Changing a minibinder against cytochrome c oxidase assembly factor 6 homolog

The target was cytochrome c oxidase assembly factor 6 homolog from Pancrustacea, with the sequence: MSSKEEFLSKSQRTQCWSSRDNFWECLRCNNDKVEKCSDLRENYEKACPIQWVKHFDRKYNYLKFKEKMEKEGYEPLNEK

The starting minibinder, which served as the first running best, had the sequence: GEEEEREILLQMMEFEFYDLKAFVEKNKGNEEFQKILTKMEKLLNKMKKSSTPRERLEYIDEFLALMEAFLDEEFFEKKKKKKKKQ

Predicted complex (target, then binder):
């Protein structure tokens, strides 16, 4: 309780981002089925502050949408 | 279609923006947070007026980068231990 925040947590930041990447890769390989990636999800949630987890979860879905748009172009698809 | 995709992206940006704004209002006194909020609000308004999918992706890319800058400052912007500074 004495020191709320540790200065310079490079290792913790690296662990958070690596755990995120491992979880994201598992999702990609398993059609986004979180139940198949529960151990990696747990590690990711333990390694990252909750606010970062919420942000990265949203970013994952956005990056999938962006990749789809870049492969199929920036035009609407329903009239092609 | 395109309108549904625009609306989904706008809703995601609005949720992140208003949650952050509420947090900043409870923790007043940090001008850097206010500057970030102002930039994010401008991107949100540009998203509402955007005419192409390319513009929308560019705005949300910048918006997410600003969100990460805020999260870094809130959780990882410690250069020195508080023990050393007192």
């Amino acid at each position: 309780m004495s020191s709320k925040e540790e200065f310079l947590s490079k290792s913790q930041r690296t662990q958070c981002w690596s755990s995120r990447d491992n979880f994201w890769e598992c999702l990609r390989c398993n059609n986004d089925k979180v139940e198949k990636c529960s151990d990696l999800r747990e590690n990711y949630e333990k390694a990252c502050p909750i606010q970062w987890v919420k942000h990265f979860d949203r970013k994952y879905n956005y990056l999938k949408f962006k990749e789809k748009m870049e492969k199929e172009g920036y035009e609407p698809l329903n009239e092609k | 279609g395109e309108e549904e995709e625009r609306e989904i992206l706008l809703q995601m940006m609005e949720f992140e923006f208003y949650d952050l704004k509420a947090f900043v209002e409870k923790n007043k006194g940090n001008e850097e947070f206010q500057k970030i909020l102002t930039k994010m609000e401008k991107l949100l308004n540009k998203m509402k007026k955007s005419s192409t999918p390319r513009e929308r992706l560019e705005y949300i890319d910048e918006f997410l980068a600003l969100m990460e800058a805020f999260l870094d400052e809130e959780f990882f912007e410690k250069k020195k231990k508080k023990k050393k500074k007192q």

All structures and effects on binding described here were computed predictions, not measurements.

The first mutant changed binder Lys78 to Phe, at a position in the C-terminal loop with no lasting target contact. The change was predicted to compromise affinity. The new ring found no steady partner, and the binder shifted: its Phe75 traded target Gln51 for Arg13, and its Phe76 left target Trp52. Disturbing these neighbors probably cost more than an unpaired ring could offer.

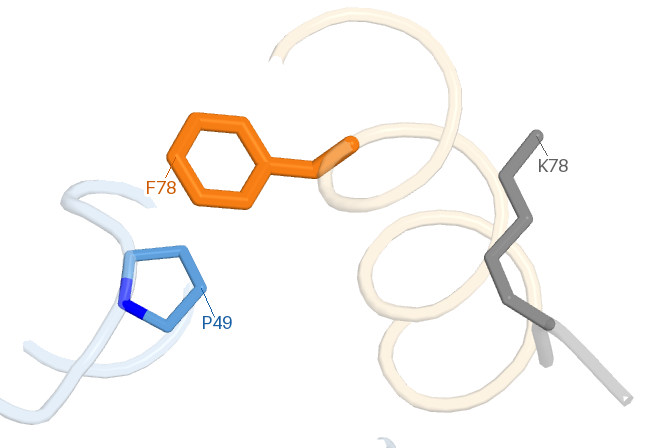
Lys78 to Phe near target Pro49, with the old binder laid onto the new pose, the old side chain gray, the new one orange and target residues blue. In every panel, a dashed line is a polar contact in that particular model; some don't hold up in repeat predictions, and the text doesn't count them.

In the binder's first helix, Glu5, which rested against target Phe65, was changed to Asn. Predicted binding was on par with that of the running best. The shorter side chain only grazed target Met69, suggesting that the Phe65 contact had contributed little. Glu5 stayed.

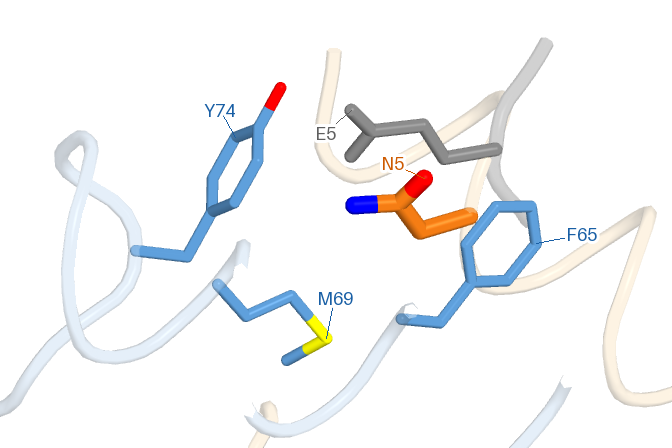
Glu5 to Asn, with target Phe65, Met69 and Tyr74.

Consider Asp61 to Glu, in the binder's third helix. The aspartate packed against and hydrogen-bonded to target Tyr62 and formed a salt bridge with Lys66. The change tended to leave predicted binding alone and was not kept. Glutamate made the same contacts, so the site apparently accepted a carboxylate at either length.

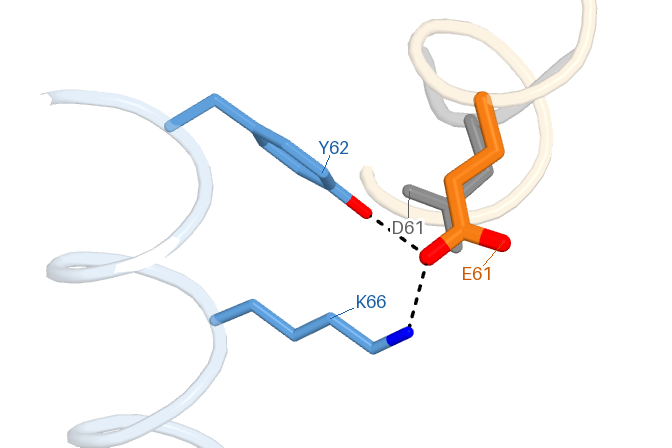
Asp61 to Glu, with target Tyr62 and Lys66.

Another mutant combined Leu64 to Met with Phe75 to Gln, both in the third helix. Leu64 lay against target His55 and Tyr62, and Phe75 against Pro49, Gln51 and Trp52. The pair was predicted to weaken affinity. Met64 kept Tyr62 but exchanged His55 for Lys59, while Gln75 left all its old partners for target Phe7. A polar amide was plausibly a poor substitute for a ring beside proline and tryptophan, though either change could have been responsible.

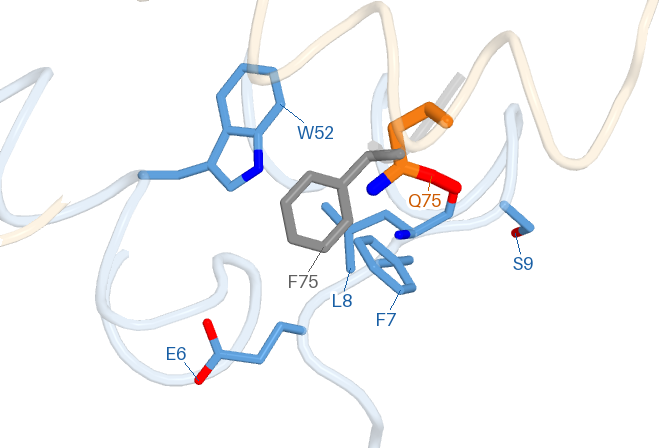
Phe75 to Gln, with target Phe7, Leu8 and Trp52 and the old binder laid onto the new pose.

Glu2 to Asp was then paired with Phe76 to Asp. Glu2, in the first helix, had no steady partner, whereas Phe76, in the loop, packed on target Arg13 and Trp52. Modelled binding was worse than that of the running best. Asp2 touched target Leu77, but Asp76 held nothing, and in the shifted pose binder Phe75 lost Pro49, Gln51 and Trp52. The ring at 76 may have helped seat its neighbor, a job poorly suited to a small charged group.

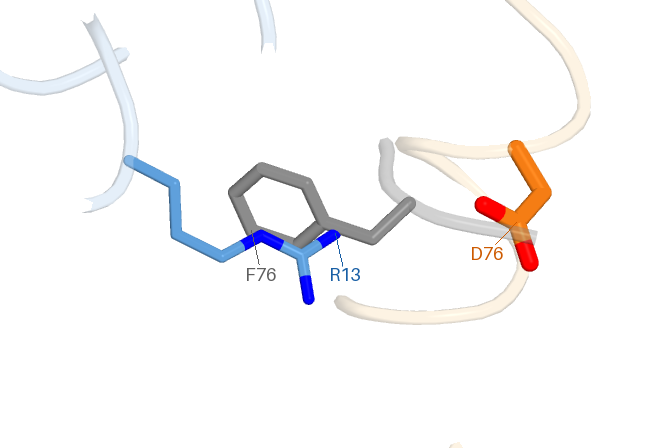
Phe76 to Asp, with target Arg13 and the old binder laid onto the new pose.

Take Glu68 to His together with Phe76 to Tyr. Besides the ring at 76, this altered a third-helix glutamate that packed on target Trp52 and His55, hydrogen-bonded to His55 and formed a salt bridge with Lys59. The pair greatly worsened predicted binding. No reliable pose emerged, so new contacts could not be read. Losing the negative charge beside Lys59 was one possible cause, and accommodating the tyrosine hydroxyl was another.

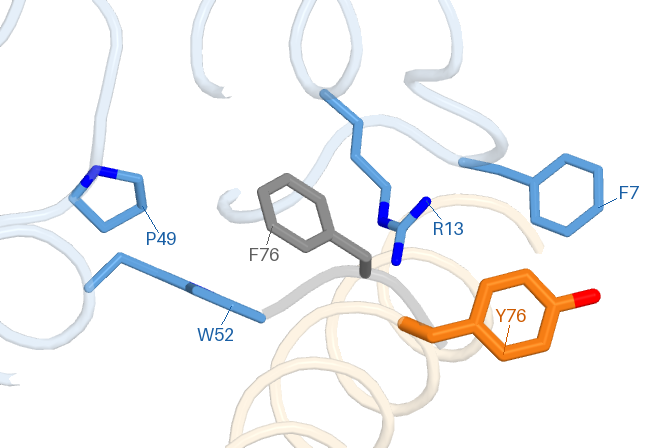
Phe76 to Tyr, with target Phe7, Arg13, Pro49 and Trp52 and the mutant laid onto the earlier pose.

Lys79 to Ala trimmed a binder loop residue that had no steady hold on the target. The change was predicted to spare affinity. Alanine made no lasting contact either. Binder Glu77 gained a salt bridge with target Arg13 while Asp72 stopped packing on Trp52, perhaps an even trade. Lys79 stayed.

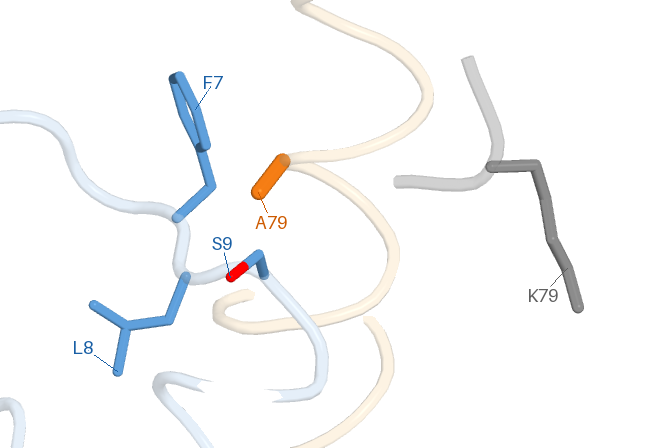
Lys79 to Ala, with target Phe7, Leu8 and Ser9 and the old binder laid onto the new pose.

Further along the loop, Lys81, also without a regular partner, was changed to Tyr. Computed binding matched that of the running best, which was retained. The tyrosine did not engage the target, presumably leaving its large surface unused.

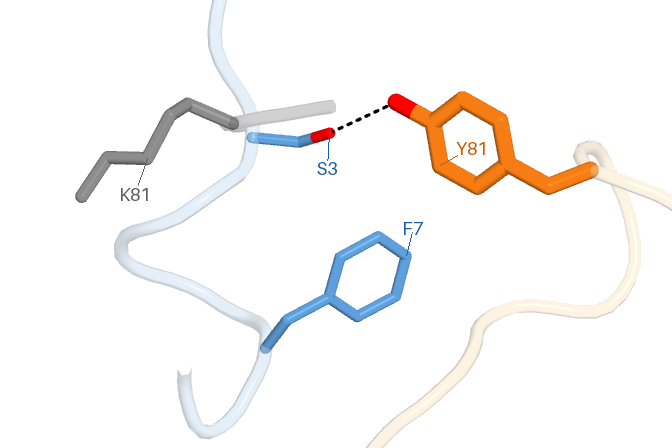
Lys81 to Tyr, with target Ser3 and Phe7.

Now consider Asp72 to Glu with Lys79 to Leu. Asp72, late in the third helix, formed a salt bridge with target Arg13 and packed on Trp52, while Lys79 was free. Together they tended to worsen predicted binding. Glu72 kept both contacts and Leu79 made none, but the pose moved, taking binder Phe75 off Gln51 and Trp52, and Phe76 off Arg13. That loss of aromatic packing was the likely cost.

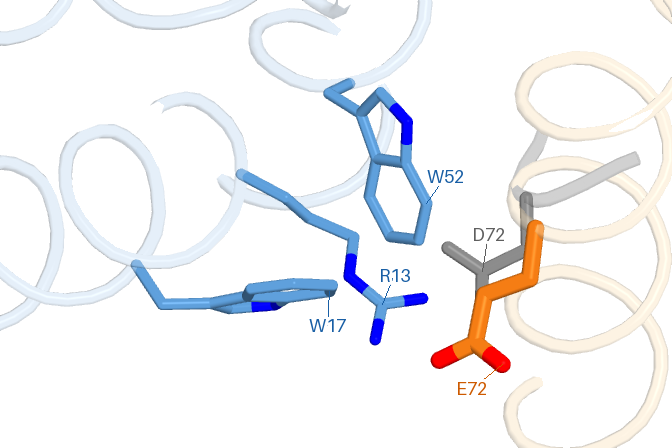
Asp72 to Glu in the double mutant, with target Arg13, Trp17 and Trp52.

Asp72 to Glu was also made alone, at the same site against target Arg13 and Trp52. It was predicted to boost affinity, and this mutant became the running best. Its partners were unchanged and binder Leu9 even lost target Tyr62, so the contacts did not explain the gain, although the longer side chain may have met Arg13 more comfortably. The comparison pointed to Leu79 as the previous mutant's liability, and specifically to adding leucine, since alanine had been tolerated there.

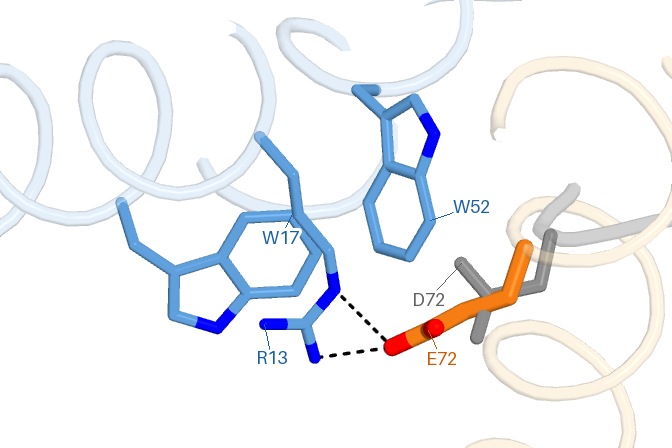
Asp72 to Glu alone, with target Arg13, Trp17 and Trp52.

With Glu72 in place, Leu71 was changed to Met. This third-helix leucine sat against target Trp52 and His55. Predicted binding fell below that of the running best. Methionine kept both partners and added Gln51, but binder Asp61 no longer packed on target Tyr62. The more compact, less flexible leucine may simply have fitted better.

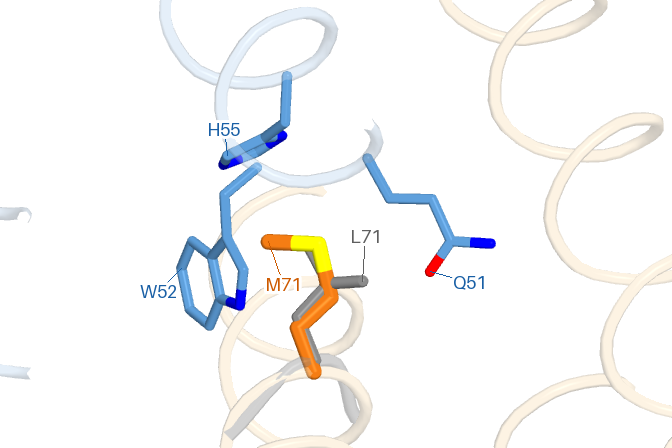
Leu71 to Met, with target Gln51, Trp52 and His55.

Consider next Phe15 to Gln, where a ring on the first helix only brushed target Arg58. The change tended to improve predicted binding and was carried forward. Gln15 packed against Arg58, and the helix engaged more widely: binder Glu5 formed a salt bridge with target Lys68, Leu9 regained Tyr62, and Met12 reached Asn61. A flexible polar side chain probably suited the arginine's surroundings and let the helix settle.

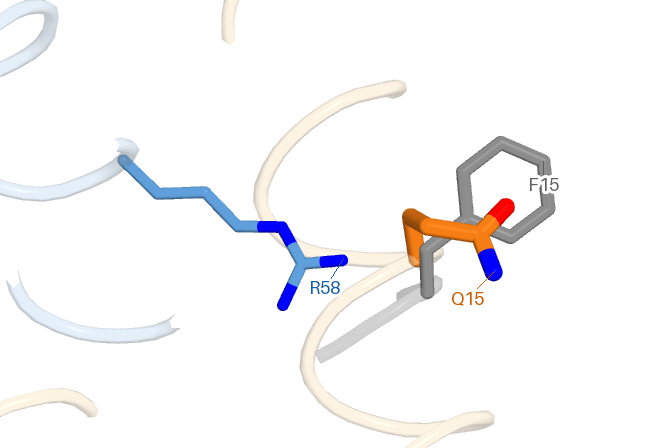
Phe15 to Gln, with target Arg58.

Leu57 to Met was then combined with Asp61 to Glu. Leu57, on the third helix, packed on target Tyr62, Lys66 and Met69 and made a backbone hydrogen bond to Tyr62, while Asp61 held Tyr62 and Lys66. The pair was predicted to raise affinity and joined Gln15 and Glu72 in the running best. Both residues kept their contacts, and Met57 also reached target Phe65. Binder Glu68 gained packing on Lys59, while Glu16 lost a salt bridge with Arg58. Since Glu61 had been neutral earlier, methionine's longer reach was an attractive explanation, but Met57 was never tried alone.

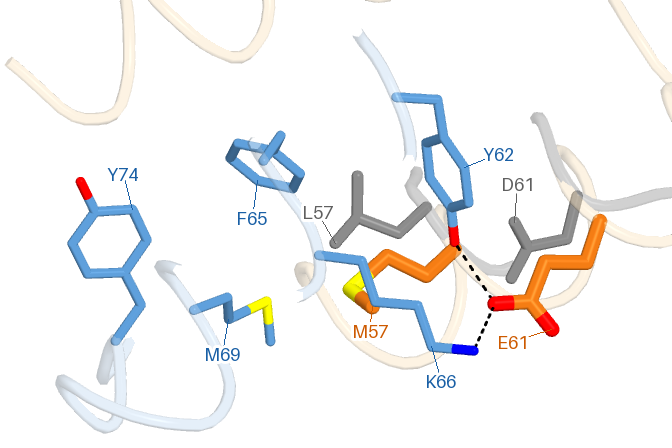
Leu57 to Met and Asp61 to Glu, with target Tyr62, Phe65, Lys66 and Met69.

Glu16 to Asp came with Phe75 to Asn. Glu16, in the first helix, hydrogen-bonded to target His55 and packed on His55 and Arg58. Phe75 covered Pro49, Gln51 and Trp52, and its backbone hydrogen-bonded to that of target Leu8. Modelled binding was far worse than that of the running best. Asp16 made only a salt bridge with Arg58, and Asn75 moved to target Phe7 and Leu8. In the altered pose, binder Lys78 and Lys79 touched target Glu6 and Phe7, but Glu5 lost Lys68 and Leu9 lost Tyr62 and Phe65. Shortening both side chains seemed to unseat the first helix.

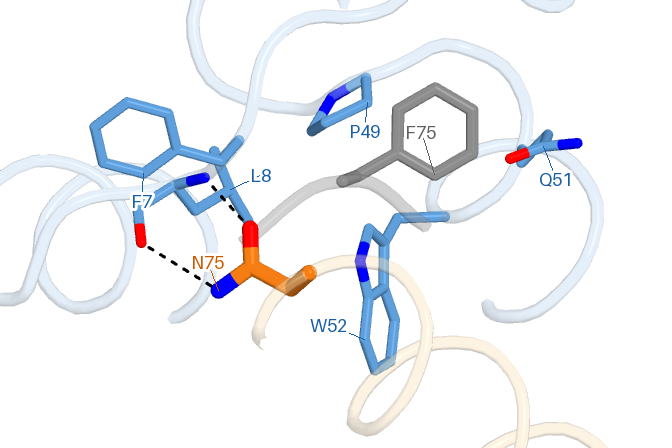
Phe75 to Asn in the mutant carrying Asp16, with target Phe7, Leu8, Pro49, Gln51 and Trp52.

Take Phe75 to Asn again, removing the same ring from target Pro49, Gln51 and Trp52, now with Ile8 to Phe at a first-helix position lacking steady contact. This pair sharply worsened predicted binding. Phe8 packed on target Phe65, but Asn75 only skimmed Leu8, Ser9 and Arg13. The binder shifted, and its Glu5, Met12 and Pro53 lost target Lys68, Asn61 and Met69, respectively. Every mutant with an amide at 75 had fared worse, implicating loss of the ring, although each carried another change.

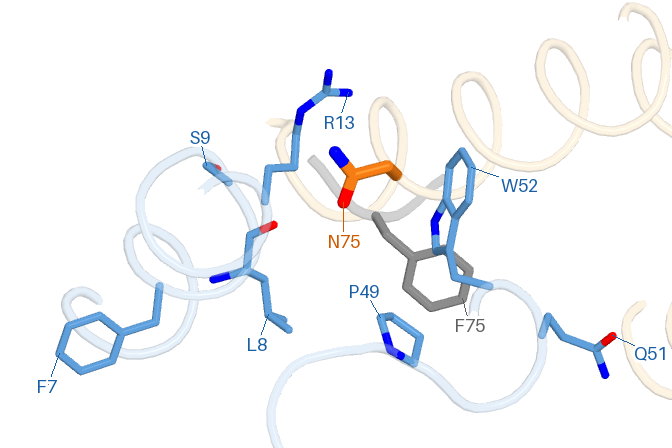
Phe75 to Asn in the mutant carrying Phe8, with target Leu8, Ser9, Arg13 and Trp52.

Glu5 to Asn was revisited, with the glutamate now both touching target Phe65 and forming a salt bridge with Lys68. The change was again predicted to spare affinity and was not adopted. Asn5 kept Phe65 and gave up the salt bridge, which, at the edge of the interface, was apparently worth little.

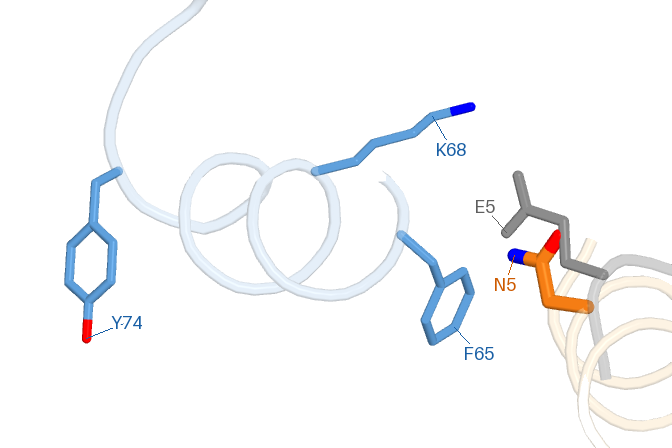
Glu5 to Asn, with target Phe65, Lys68 and Tyr74.

Glu68 to Asp shortened a binder residue that packed on target Trp52, His55 and Lys59, with a hydrogen bond to His55 and a salt bridge to Lys59. Computed binding was worse than that of the running best. Aspartate preserved the polar interactions but lost the packing, suggesting that glutamate's extra methylene mattered here even when the charge was retained.

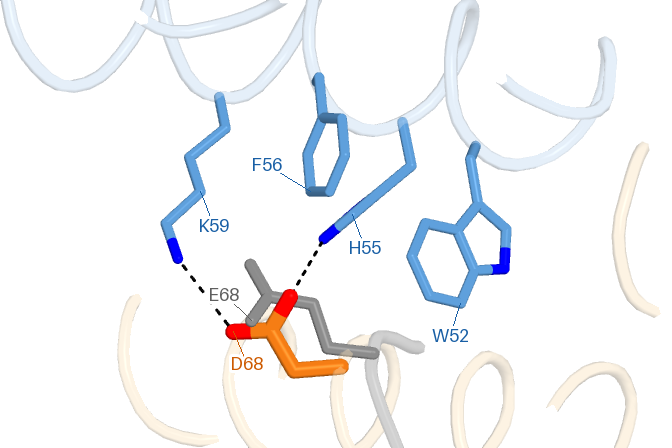
Glu68 to Asp, with target Trp52, His55, Phe56 and Lys59.

Consider Leu71 to Ile with Glu72 to Lys. Binder Leu71 lay against target Gln51, Trp52 and His55, while Glu72 paired with Arg13 and packed on Trp52. The changes made predicted binding much worse. Ile71 lost Gln51, and Lys72 left both partners for Trp17. The pose shifted, separating binder Gln15 from Arg58, Leu64 from His55, and Glu68 from Trp52. Repulsion between lysine and Arg13 was a likely cause, though isoleucine's branching near the helix backbone may have contributed.

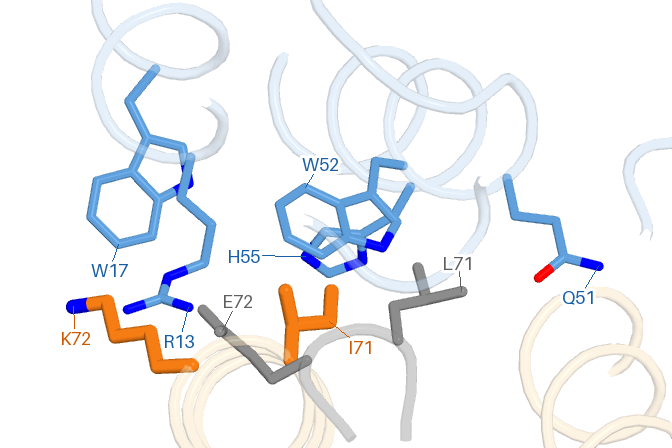
Leu71 to Ile and Glu72 to Lys, with target Arg13, Trp17, Gln51, Trp52 and His55.

The overall best design carried Phe15 to Gln, Leu57 to Met, Asp61 to Glu and Asp72 to Glu. It was predicted to bind far better than the start, with a confidently modelled interface, and had the sequence: GEEEEREILLQMMEQEFYDLKAFVEKNKGNEEFQKILTKMEKLLNKMKKSSTPRERMEYIEEFLALMEAFLEEEFFEKKKKKKKKQ

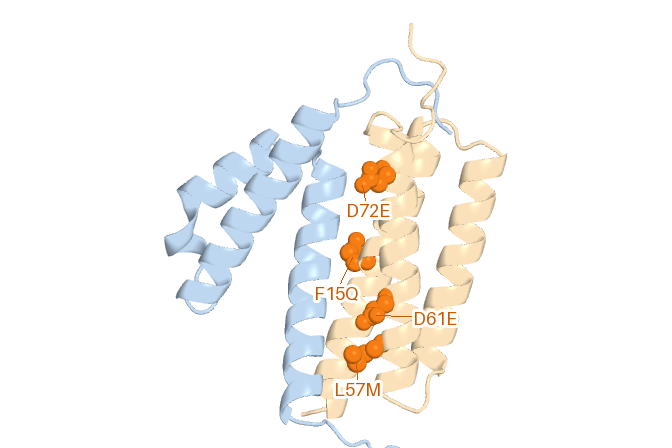
The final complex, with the target pale blue, the binder pale orange and side chains differing from the start as orange spheres.

The predictions favored a binder that covered two nonpolar patches on this target. Around target Trp52, they favored leucine at binder position 71 and phenylalanine at 75 and 76. Around target Tyr62, Phe65 and Met69, the best design used Leu9, Met12, Met57, Ile60 and Leu64, most of which were not varied. Acidic side chains met the target's basic ones: Glu72 at Arg13, Glu68 at Lys59, and Asp or Glu at 61 beside Lys66. Glutamate outperformed aspartate at 68 and 72, and glutamine outperformed phenylalanine at 15, beside target Arg58, with Glu16 nearby holding His55.

Binder positions 5 and 81 tolerated the changes tried. The predictions disfavored methionine at 71, phenylalanine at 78 and, by inference, leucine at 79. Judging from combined changes, they also argued against small polar replacements for the rings at 75 and 76, loss of the acid at 68, and a positive charge facing target Arg13.